# Editing a minibinder against an HTH hxlR-type domain-containing protein

The target is an HTH hxlR-type domain-containing protein from Burkholderiales.

Target sequence: MRRTSFAKMSCSIARTLELVGDWWTFLIVREAFFGSRKFGEFEKALGIAPNVLTQRLGKLVEGGILVVEATSASGKALSYRLSAKGRDLFPVLVAMLQWGDKHASAPKGPPVRIVARRTGEEIAPMVLRSANGEVLDVSEVMPVAGPGAGQAVRQRMAEIAEMAEVRRAGKG

Starting binder: RTVNAKEFKERLAKIMPKQKDIDEYLEVLKKILGMADDPDFFGEDFSIEEGDADVLLYRGKREYNRKYGLSDDDF

Co-folded model of the target and the binder:
């Protein structure tokens, strides 16, 4: 019986976790954002075992989050840098960092802050926004079926919408 | 901790027993590494750090297993 991966699931979060679902993996991506490029730089920054780093870098390259390049015609040390797809993870990383700073804080406060390069000022919290830019609370959003929804997803979204209507009407 | 071309190819042979699969993967690697136009990239001067070799071998194992419908072992 073959092992089933998250890559074939319909859920976009599950498919994302197939690529970055190990907590070492997000830390490696963070280091690439901080400028680490070489295997030894990742290893030193993270204190990660070389065999684990091997597997995680390999998956990130395979998944197109990192690009691996030769630094010279003879090979020598390879360089791992973020692809455009990988750079798109930065808002996800920032949201995770901000959540962690609030709910899983270090004893001496946040060890790292994200600031705007021009002003040196810390960036604002990541927030939900409507299409016209209005900040929304979690109670002001809901999931609906998208164009990729199969029957099971459509059924579940209809049930969620029905339940919300029952609660709005005040009927048990 | 460097790996020359001979050792790298020997390690690939443990993953991919047929030479045609090794040759195909080496061409894929040339493209990935930005060396597609260098016919001698995996030649006598080739040398990479062991960690980098391990990453490329790991990628090769996963690609080979996917190509032949084999299961990856747990990570």
């Amino acid at each position: 019986m073959r092992r089933t991966s998250f890559a074939k699931m319909s859920c976009s979060i599950a498919r994302t976790l197939e690529l970055v679902g190990d907590w070492w993996t997000f830390l490696i991506v963070r280091e690439a954002f901080f400028g680490s490029r070489k295997f030894g730089e990742f290893e030193k920054a993270l204190g990660i075992a070389p065999n684990v780093l091997t597997q995680r870098l390999g998956k990130l390259v395979e998944g197109g989050i990192l690009v691996v390049e030769a630094t010279s015609a003879s090979g020598k040390a390879l360089s791992y840098r973020l692809s455009a797809k990988g750079r798109d993870l930065f808002p996800v990383l920032v949201a995770m960092l901000q959540w962690g700073d609030k709910h899983a804080s270090a004893p001496k406060g946040p060890p790292v802050r994200i600031v705007a390069r021009r002003t040196g000022e810390e960036i604002a919290p990541m927030v939900l926004r409507s299409a016209n830019g209005e900040v929304l609370d979690v109670s002001e959003v809901m999931p609906v079926a998208g164009p990729g929804a199969g029957q099971a997803v459509r059924q579940r979204m209809a049930e969620i919408a029905e339940m919300a209507e029952v609660r709005r009407a005040g009927k048990g | 901790r460097t790996v020359n071309a001979k050792e790298f190819k020997e390690r690939l042979a443990k993953i991919m027993p047929k030479q045609k699969d090794i040759d195909e993967y080496l061409e894929v690697l040339k493209k990935i590494l930005g060396m597609a136009d260098d016919p001698d990239f995996f030649g006598e001067d080739f040398s990479i750090e062991e960690g980098d070799a391990d990453v490329l071998l790991y990628r090769g194992k996963r690609e080979y297993n996917r190509k032949y419908g084999l299961s990856d072992d747990d990570f």

The structures and binding effects described here, however plausible, are computed rather than measured.

## Step 1

We change the binder's Ser47 to Leu and Arg59 to Pro. Ser47 shares a backbone hydrogen bond with target Lys76, and Arg59 grazes target Glu62. One would expect this variant to bind about as tightly as the starting design, which we keep. Leu47 only brushes the target's Ser74 to Lys76 loop, Pro59 still grazes target Glu62, and binder Arg66 loses its salt bridge to that glutamate. The contacts do not explain why this costs so little.

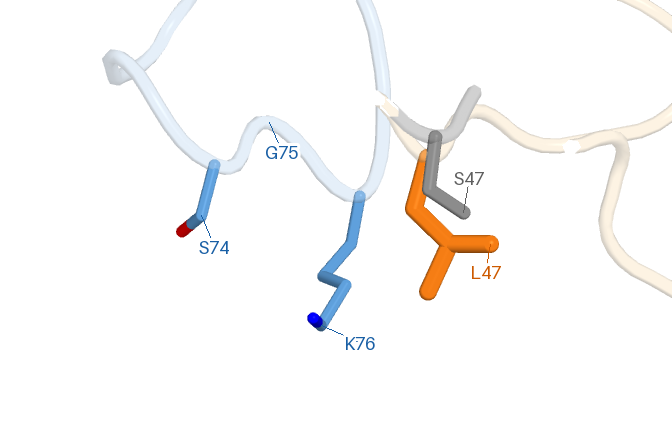
Ser47 to Leu beside target Ser74, Gly75 and Lys76, with the old side chain gray, the new one orange and target residues blue. Here and below, any dashes link polar atoms that lie close in one sampled model; the discussion ignores those that don't recur across predictions.

## Step 2

The edits are Ile32 to Tyr, Glu49 to Asp, Gly51 to Asn and Tyr58 to Asp. Tyr58 lies against target Gln55, Gly58 and Lys59, while the others make glancing contacts. The predicted effect on binding is a reduction. No reliable complex emerges, so the cause could be the lost ring, added bulk at binder positions 32 and 51, or a combination.

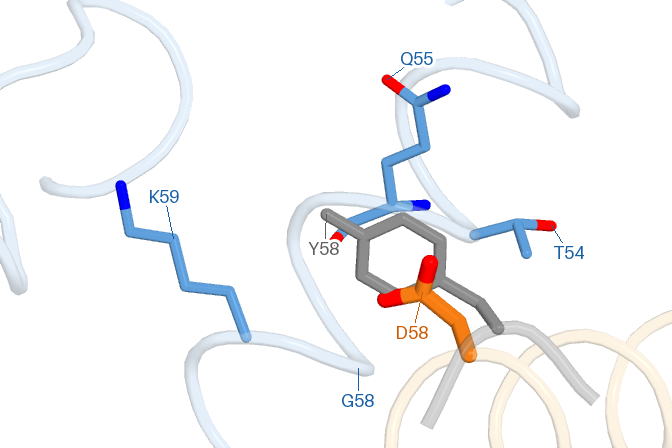
Tyr58 to Asp near target Thr54, Gln55, Gly58 and Lys59.

## Step 3

Next come Phe41 to Ile, Asp52 to Asn, Leu56 to Phe and Gly69 to Pro. Asp52 hydrogen-bonds to the target's Tyr80 and Leu78 backbone. Phe41 rests on target Ala70 and Gly75, Leu56 meets target Leu78, and Gly69 has no lasting contact. With these edits, predicted binding weakens sharply, and the binder's placement becomes uncertain. Asn may be a poorer hydrogen-bond acceptor here, and Phe56 may crowd target Leu78.

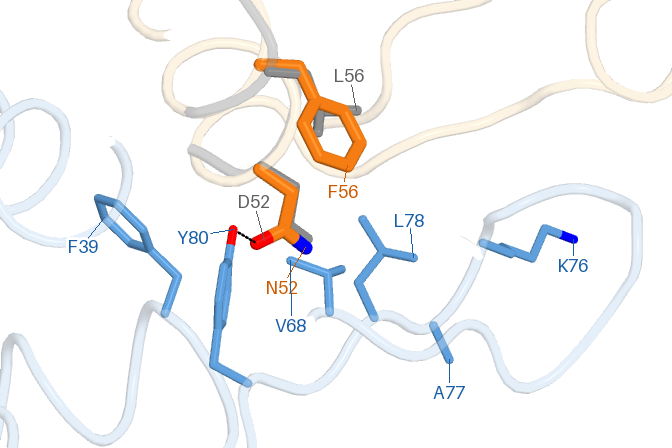
Asp52 to Asn and Leu56 to Phe around target Leu78 and Tyr80.

## Step 4

We try Glu49 to Asp, Asp52 to Lys, Ser71 to Gly and Asp74 to Ser. Only Asp52 is firmly engaged, with target Leu78 and Tyr80. Introduced into the best design so far, the set produces a large loss in computed binding. There is no dependable structure, but a lysine side chain cannot accept hydrogen bonds as aspartate does, which probably contributes.

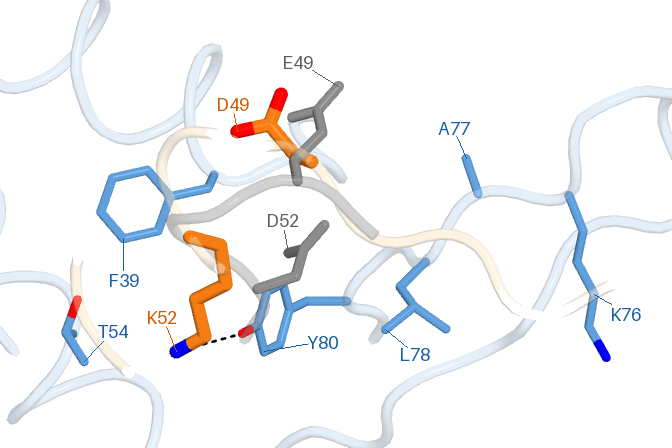
Asp52 to Lys and Glu49 to Asp near target Lys76, Ala77, Leu78 and Tyr80.

## Step 5

This step combines Phe41 to Leu, Glu49 to Leu, Leu56 to Asn and Arg66 to Tyr. Phe41 covers target Ala70 and Gly75, Glu49 skims target Lys76 and Ala77, Leu56 contacts target Leu78, and Arg66 pairs with target Glu62. The thing to know is that these edits greatly weaken the modelled interaction. The binding geometry is unresolved; losing nonpolar contact and a salt bridge together is a plausible cause.

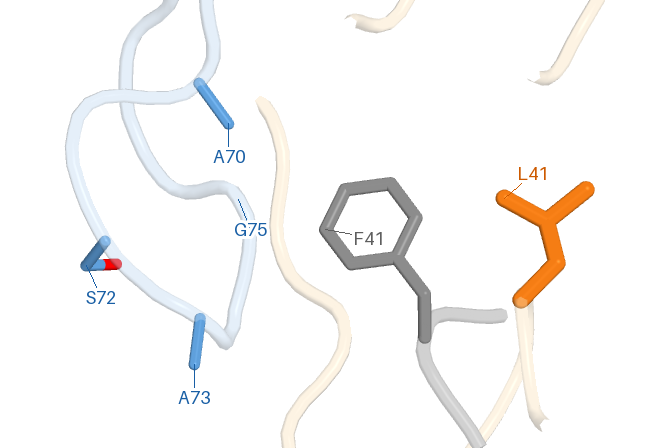
Phe41 to Leu, overlaid on the earlier design's pose, near target Ala70, Ser72, Ala73 and Gly75.

## Step 6

Here we make Leu33 to Ile, Val55 to Phe, Tyr58 to Gln and Arg66 to Tyr. Leu33 sits on target Val68, Glu69 and Leu78, and Val55 among target Phe39, Thr54, Leu57 and Tyr80. Tyr58 and Arg66 engage the target helix spanning Gln55 to Glu62. One would expect this variant to bind more weakly than the best design so far. It cannot be placed reliably. Phe55 may be too large for its site, though every edit here alters an existing contact.

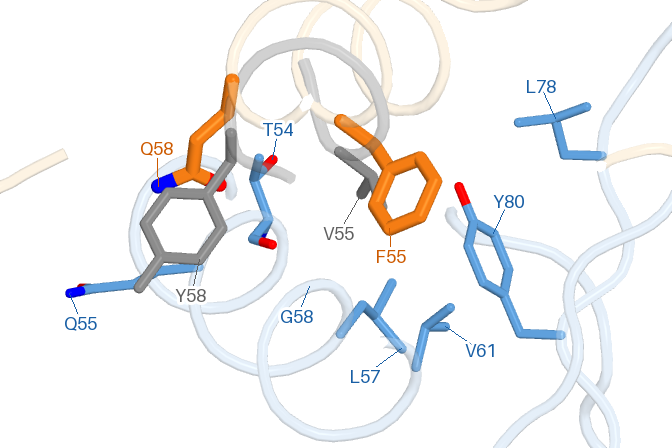
Val55 to Phe and Tyr58 to Gln among target Thr54, Gln55, Leu57, Gly58 and Tyr80.

## Step 7

The edits are Ser47 to Thr, Asp52 to Met, Asp72 to Gln and Asp74 to Glu. Ser47 hydrogen-bonds to target Lys76 and Asp52 to target Leu78 and Tyr80; the other two have no steady partner. The computed effect is a steep reduction in binding, with no trustworthy arrangement of the chains. Methionine cannot reproduce the carboxylate's hydrogen bonds, so suspicion again falls on binder position 52.

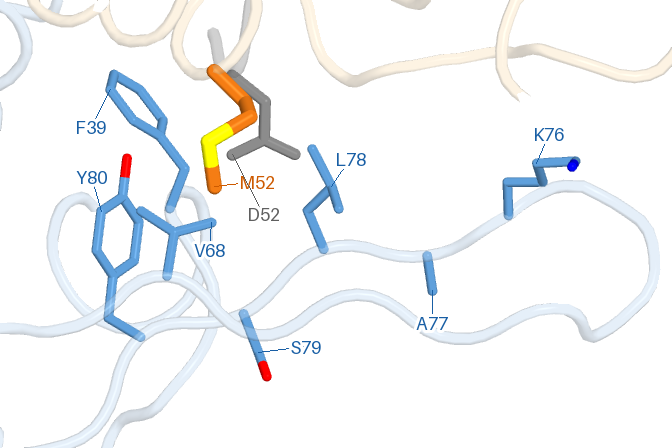
Asp52 to Met near target Phe39, Leu78 and Tyr80.

## Step 8

We change Leu33 to Ser and Ile48 to Val. Leu33 adds a backbone hydrogen bond with target Ala70 to its side-chain packing, and Ile48 leans on target Lys76. With this pair, predicted binding falls a long way, and the docking is uncertain. Both edits remove nonpolar surface, which may be needed to hold the binder against the target's strands and loop.

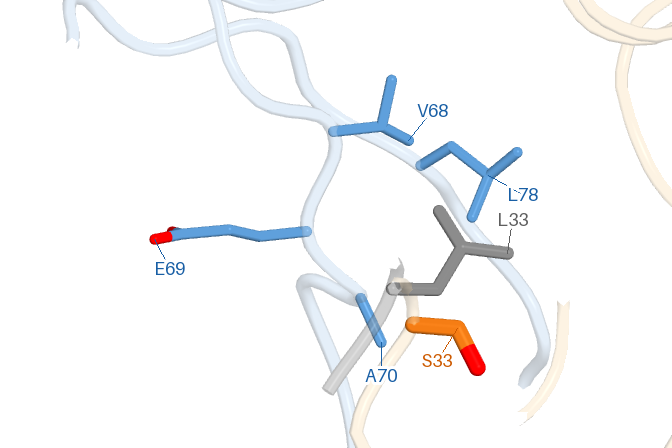
Leu33 to Ser beside target Val68, Glu69, Ala70 and Leu78.

## Step 9

Now come Phe46 to Ile, Glu49 to Met, Gly51 to Leu and Asp54 to Arg. Asp54 rests on target Thr54; the others touch lightly, Gly51 at target Phe39 and Thr54. Introduced together, they produce a large predicted loss in binding. Without a credible complex, crowding by Leu51 and Arg54 near target Thr54 is only a guess.

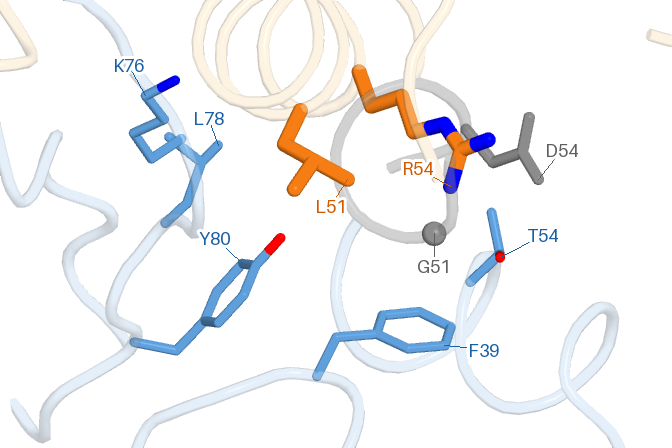
Asp54 to Arg and Gly51 to Leu, overlaid on the earlier design's pose, near target Phe39, Thr54 and Tyr80.

## Step 10

We try Leu33 to Val, Asp38 to Gln, Ile48 to Asn and Glu49 to Tyr. Leu33 lies on the target's strands and Ile48 on target Lys76, while both acids are peripheral. What matters is that the modelled interaction becomes much weaker. No clear binding mode appears. As in step 8, binder Leu33 and Ile48 change together, so their likely contributions cannot be separated.

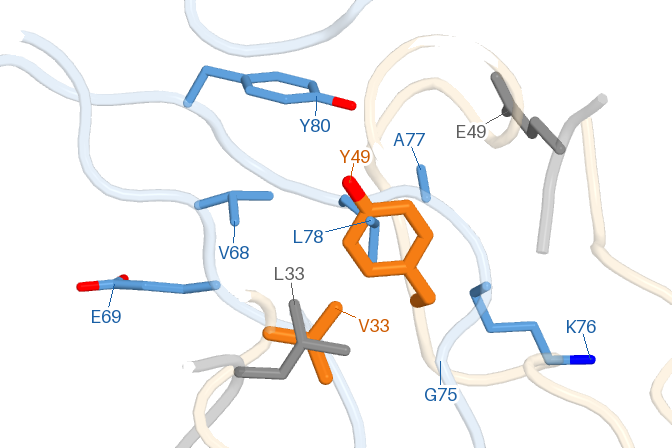
Leu33 to Val and Glu49 to Tyr, overlaid on the earlier design's pose, near target Val68, Glu69, Lys76 and Leu78.

## Step 11

The edits are Ser47 to Asp and Arg59 to Leu. Ser47 bonds through its backbone to target Lys76, and Arg59 scarcely reaches target Glu62. One would expect this variant to bind far more tightly, and both edits are carried forward. Leu59 settles against target Gly58, Val61 and Glu62, while Asp47 skims target Gly75 and Lys76. Leucine plausibly suits the nonpolar patch formed by glycine and valine, and aspartate may complement the lysine's charge, but neither edit is tested alone.

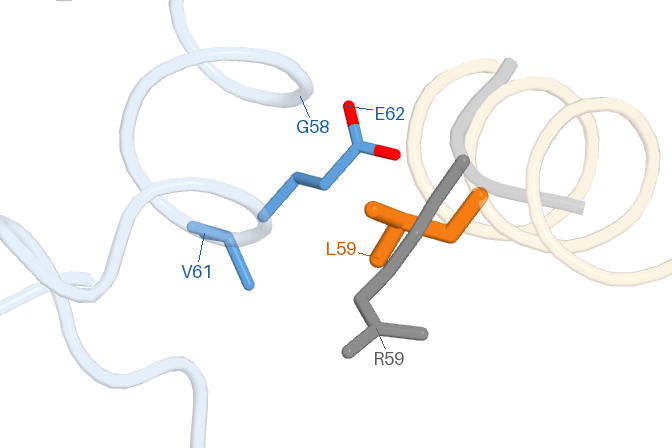
Arg59 to Leu against target Gly58, Val61 and Glu62.

## Step 12

We make Leu33 to Phe, Phe46 to Met, Asp47 to Asn and Leu59 to Asn. Leu33 holds the target's strands, Leu59 its helix, and Asp47 brushes its loop; Phe46 has no stable contact. Judged against the best design so far, the predicted effect is a large reduction in binding. Phe33 keeps only target Val68, losing the backbone bond to target Ala70. Asn59 still meets target Gly58 and Val61 and hydrogen-bonds to the glycine's backbone, while Met46 and Asn47 graze the loop. A poorly fitting ring and a polar group on a nonpolar patch could both contribute.

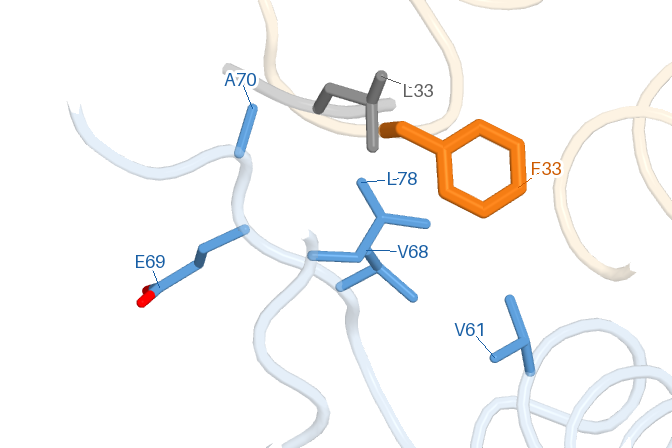
Leu33 to Phe near target Val68, Glu69, Ala70 and Leu78.

## Step 13

Next are Gly51 to Ala, Asp54 to Asn, Tyr58 to Phe and Ser71 to Pro. Gly51 grazes target Phe39 and Thr54, Asp54 contacts that threonine, Tyr58 covers target Gln55 and Gly58, and Ser71 has no regular partner. With these edits, predicted binding improves, and all four are kept. Ala51 now rests on target Phe39, and Phe58 also reaches target Lys59. Asn54 eases away from target Thr54, and Pro71 stays unengaged. Alanine's methyl may fill a small gap and steady the binder's helix, though the gain belongs to the whole set.

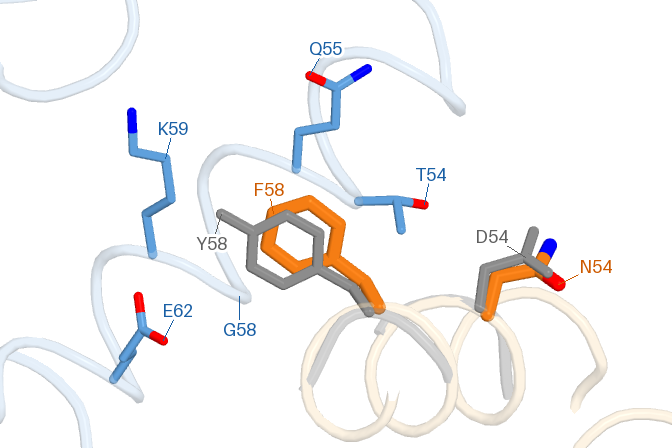
Tyr58 to Phe and Asp54 to Asn beside target Thr54, Gln55, Gly58 and Lys59.

## Step 14

We try Phe41 to Trp, Asp45 to Trp, Phe46 to Glu and Ala51 to Arg. Phe41 touches target Ala70 and Ala51 target Phe39; the others make no lasting contact. Placed in the best design so far, these edits produce a heavy loss in computed binding. Arg51 retains target Phe39 and adds a salt bridge to target Glu43, Glu46 brushes target Ala73, and binder Ile32 picks up target Val68. However, neither tryptophan engages, and target Ala70 loses its packing with binder positions 35 and 41 and its backbone bond to binder Leu33. That loosening probably outweighs the gains.

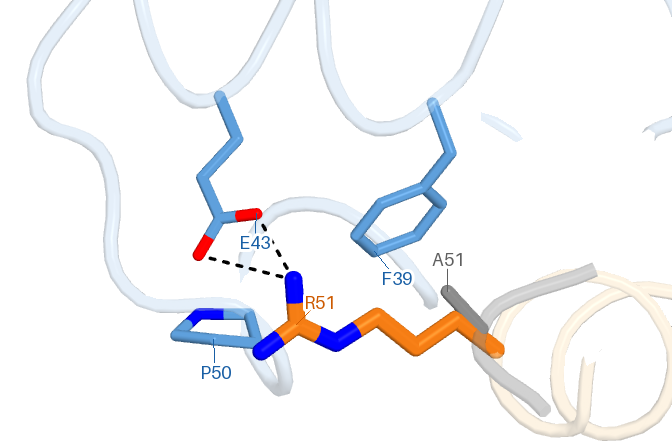
Ala51 to Arg near target Phe39, Glu43 and Pro50.

## Step 15

The edits are Asp47 to Ser and Phe58 to Asp. Asp47 by now shares a backbone hydrogen bond with target Lys76, and Phe58 covers target Gln55, Gly58 and Lys59. The thing to know is that the pair leaves the predicted interaction about as strong, and it is not adopted. Ser47 bonds instead to the backbone of target Ala73, Asp58 only skims the helix, and binder Leu59 leaves target Gly58. Binder Asp72 also approaches the like-charged target Glu62. New hydrogen bonds, from binder Arg62 and Phe75 to target Gln55 and Arg56 respectively, may compensate.

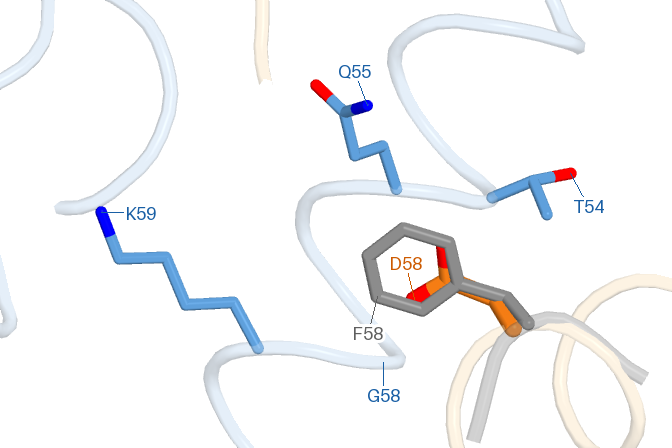
Phe58 to Asp beside target Thr54, Gln55, Gly58 and Lys59.

## Step 16

We change Phe46 to Met, Asp52 to Ala, Arg62 to Lys and Arg66 to Met. Phe46 is unengaged, Asp52 bonds to target Leu78 and Tyr80, and both arginines form salt bridges with target Glu62. One would expect this variant to bind far more weakly than the best design so far. Its position is unresolved, but removing the carboxylate and one positive charge probably undermines both polar anchors.

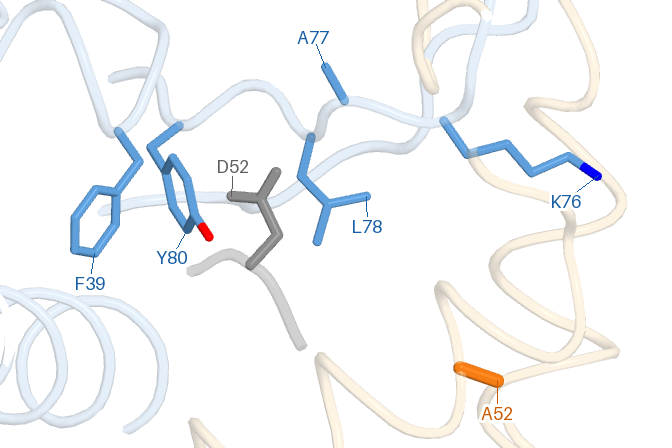
Asp52 to Ala, overlaid on the earlier design's pose, near target Phe39, Leu78 and Tyr80.

## The resulting design and what the target favors

The best design overall comes from step 13 and is predicted to bind far better than the start. It carries Ser47 to Asp, Gly51 to Ala, Asp54 to Asn, Tyr58 to Phe, Arg59 to Leu and Ser71 to Pro.

Final binder: RTVNAKEFKERLAKIMPKQKDIDEYLEVLKKILGMADDPDFFGEDFDIEEADANVLLFLGKREYNRKYGLPDDDF

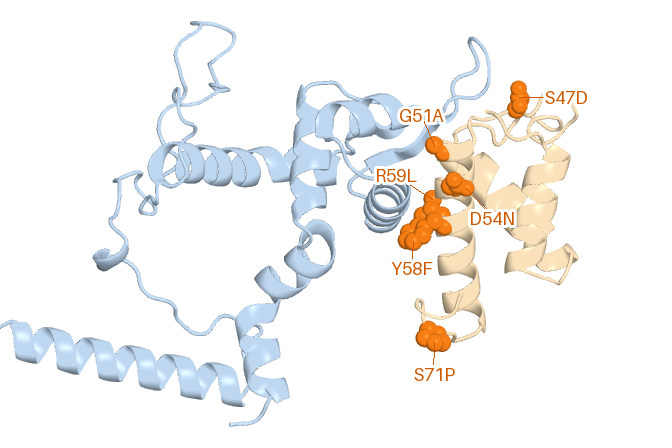
The final complex, with the target pale blue, the binder pale orange and side chains that differ from the start as orange spheres.

Along the target's strands and loop, the predictions favor binder Asp52 for hydrogen bonds to target Leu78 and Tyr80, and Leu33 for packing and a backbone bond to target Ala70. Nonpolar binder residues support them: Met35 and Phe41 on target Ala70, Ile48 on target Lys76, and Leu56 on target Leu78. Binder Asp47 holds target Lys76 through its backbone.

Along the target's helices, they favor compact Ala51 and Val55 against target Phe39, a leucine at binder position 59 over target Gly58 and Val61, and Arg62 and Arg66 paired with target Glu62. Binder Phe58 fits well, although its ring appears dispensable in at least one setting.

The predictions argue against replacing binder Asp52, reshaping Leu33, or trading the contacts around target Ala70 for a peripheral salt bridge. Every variant that does so fares worse, though each also carries other edits, so these preferences remain inferences.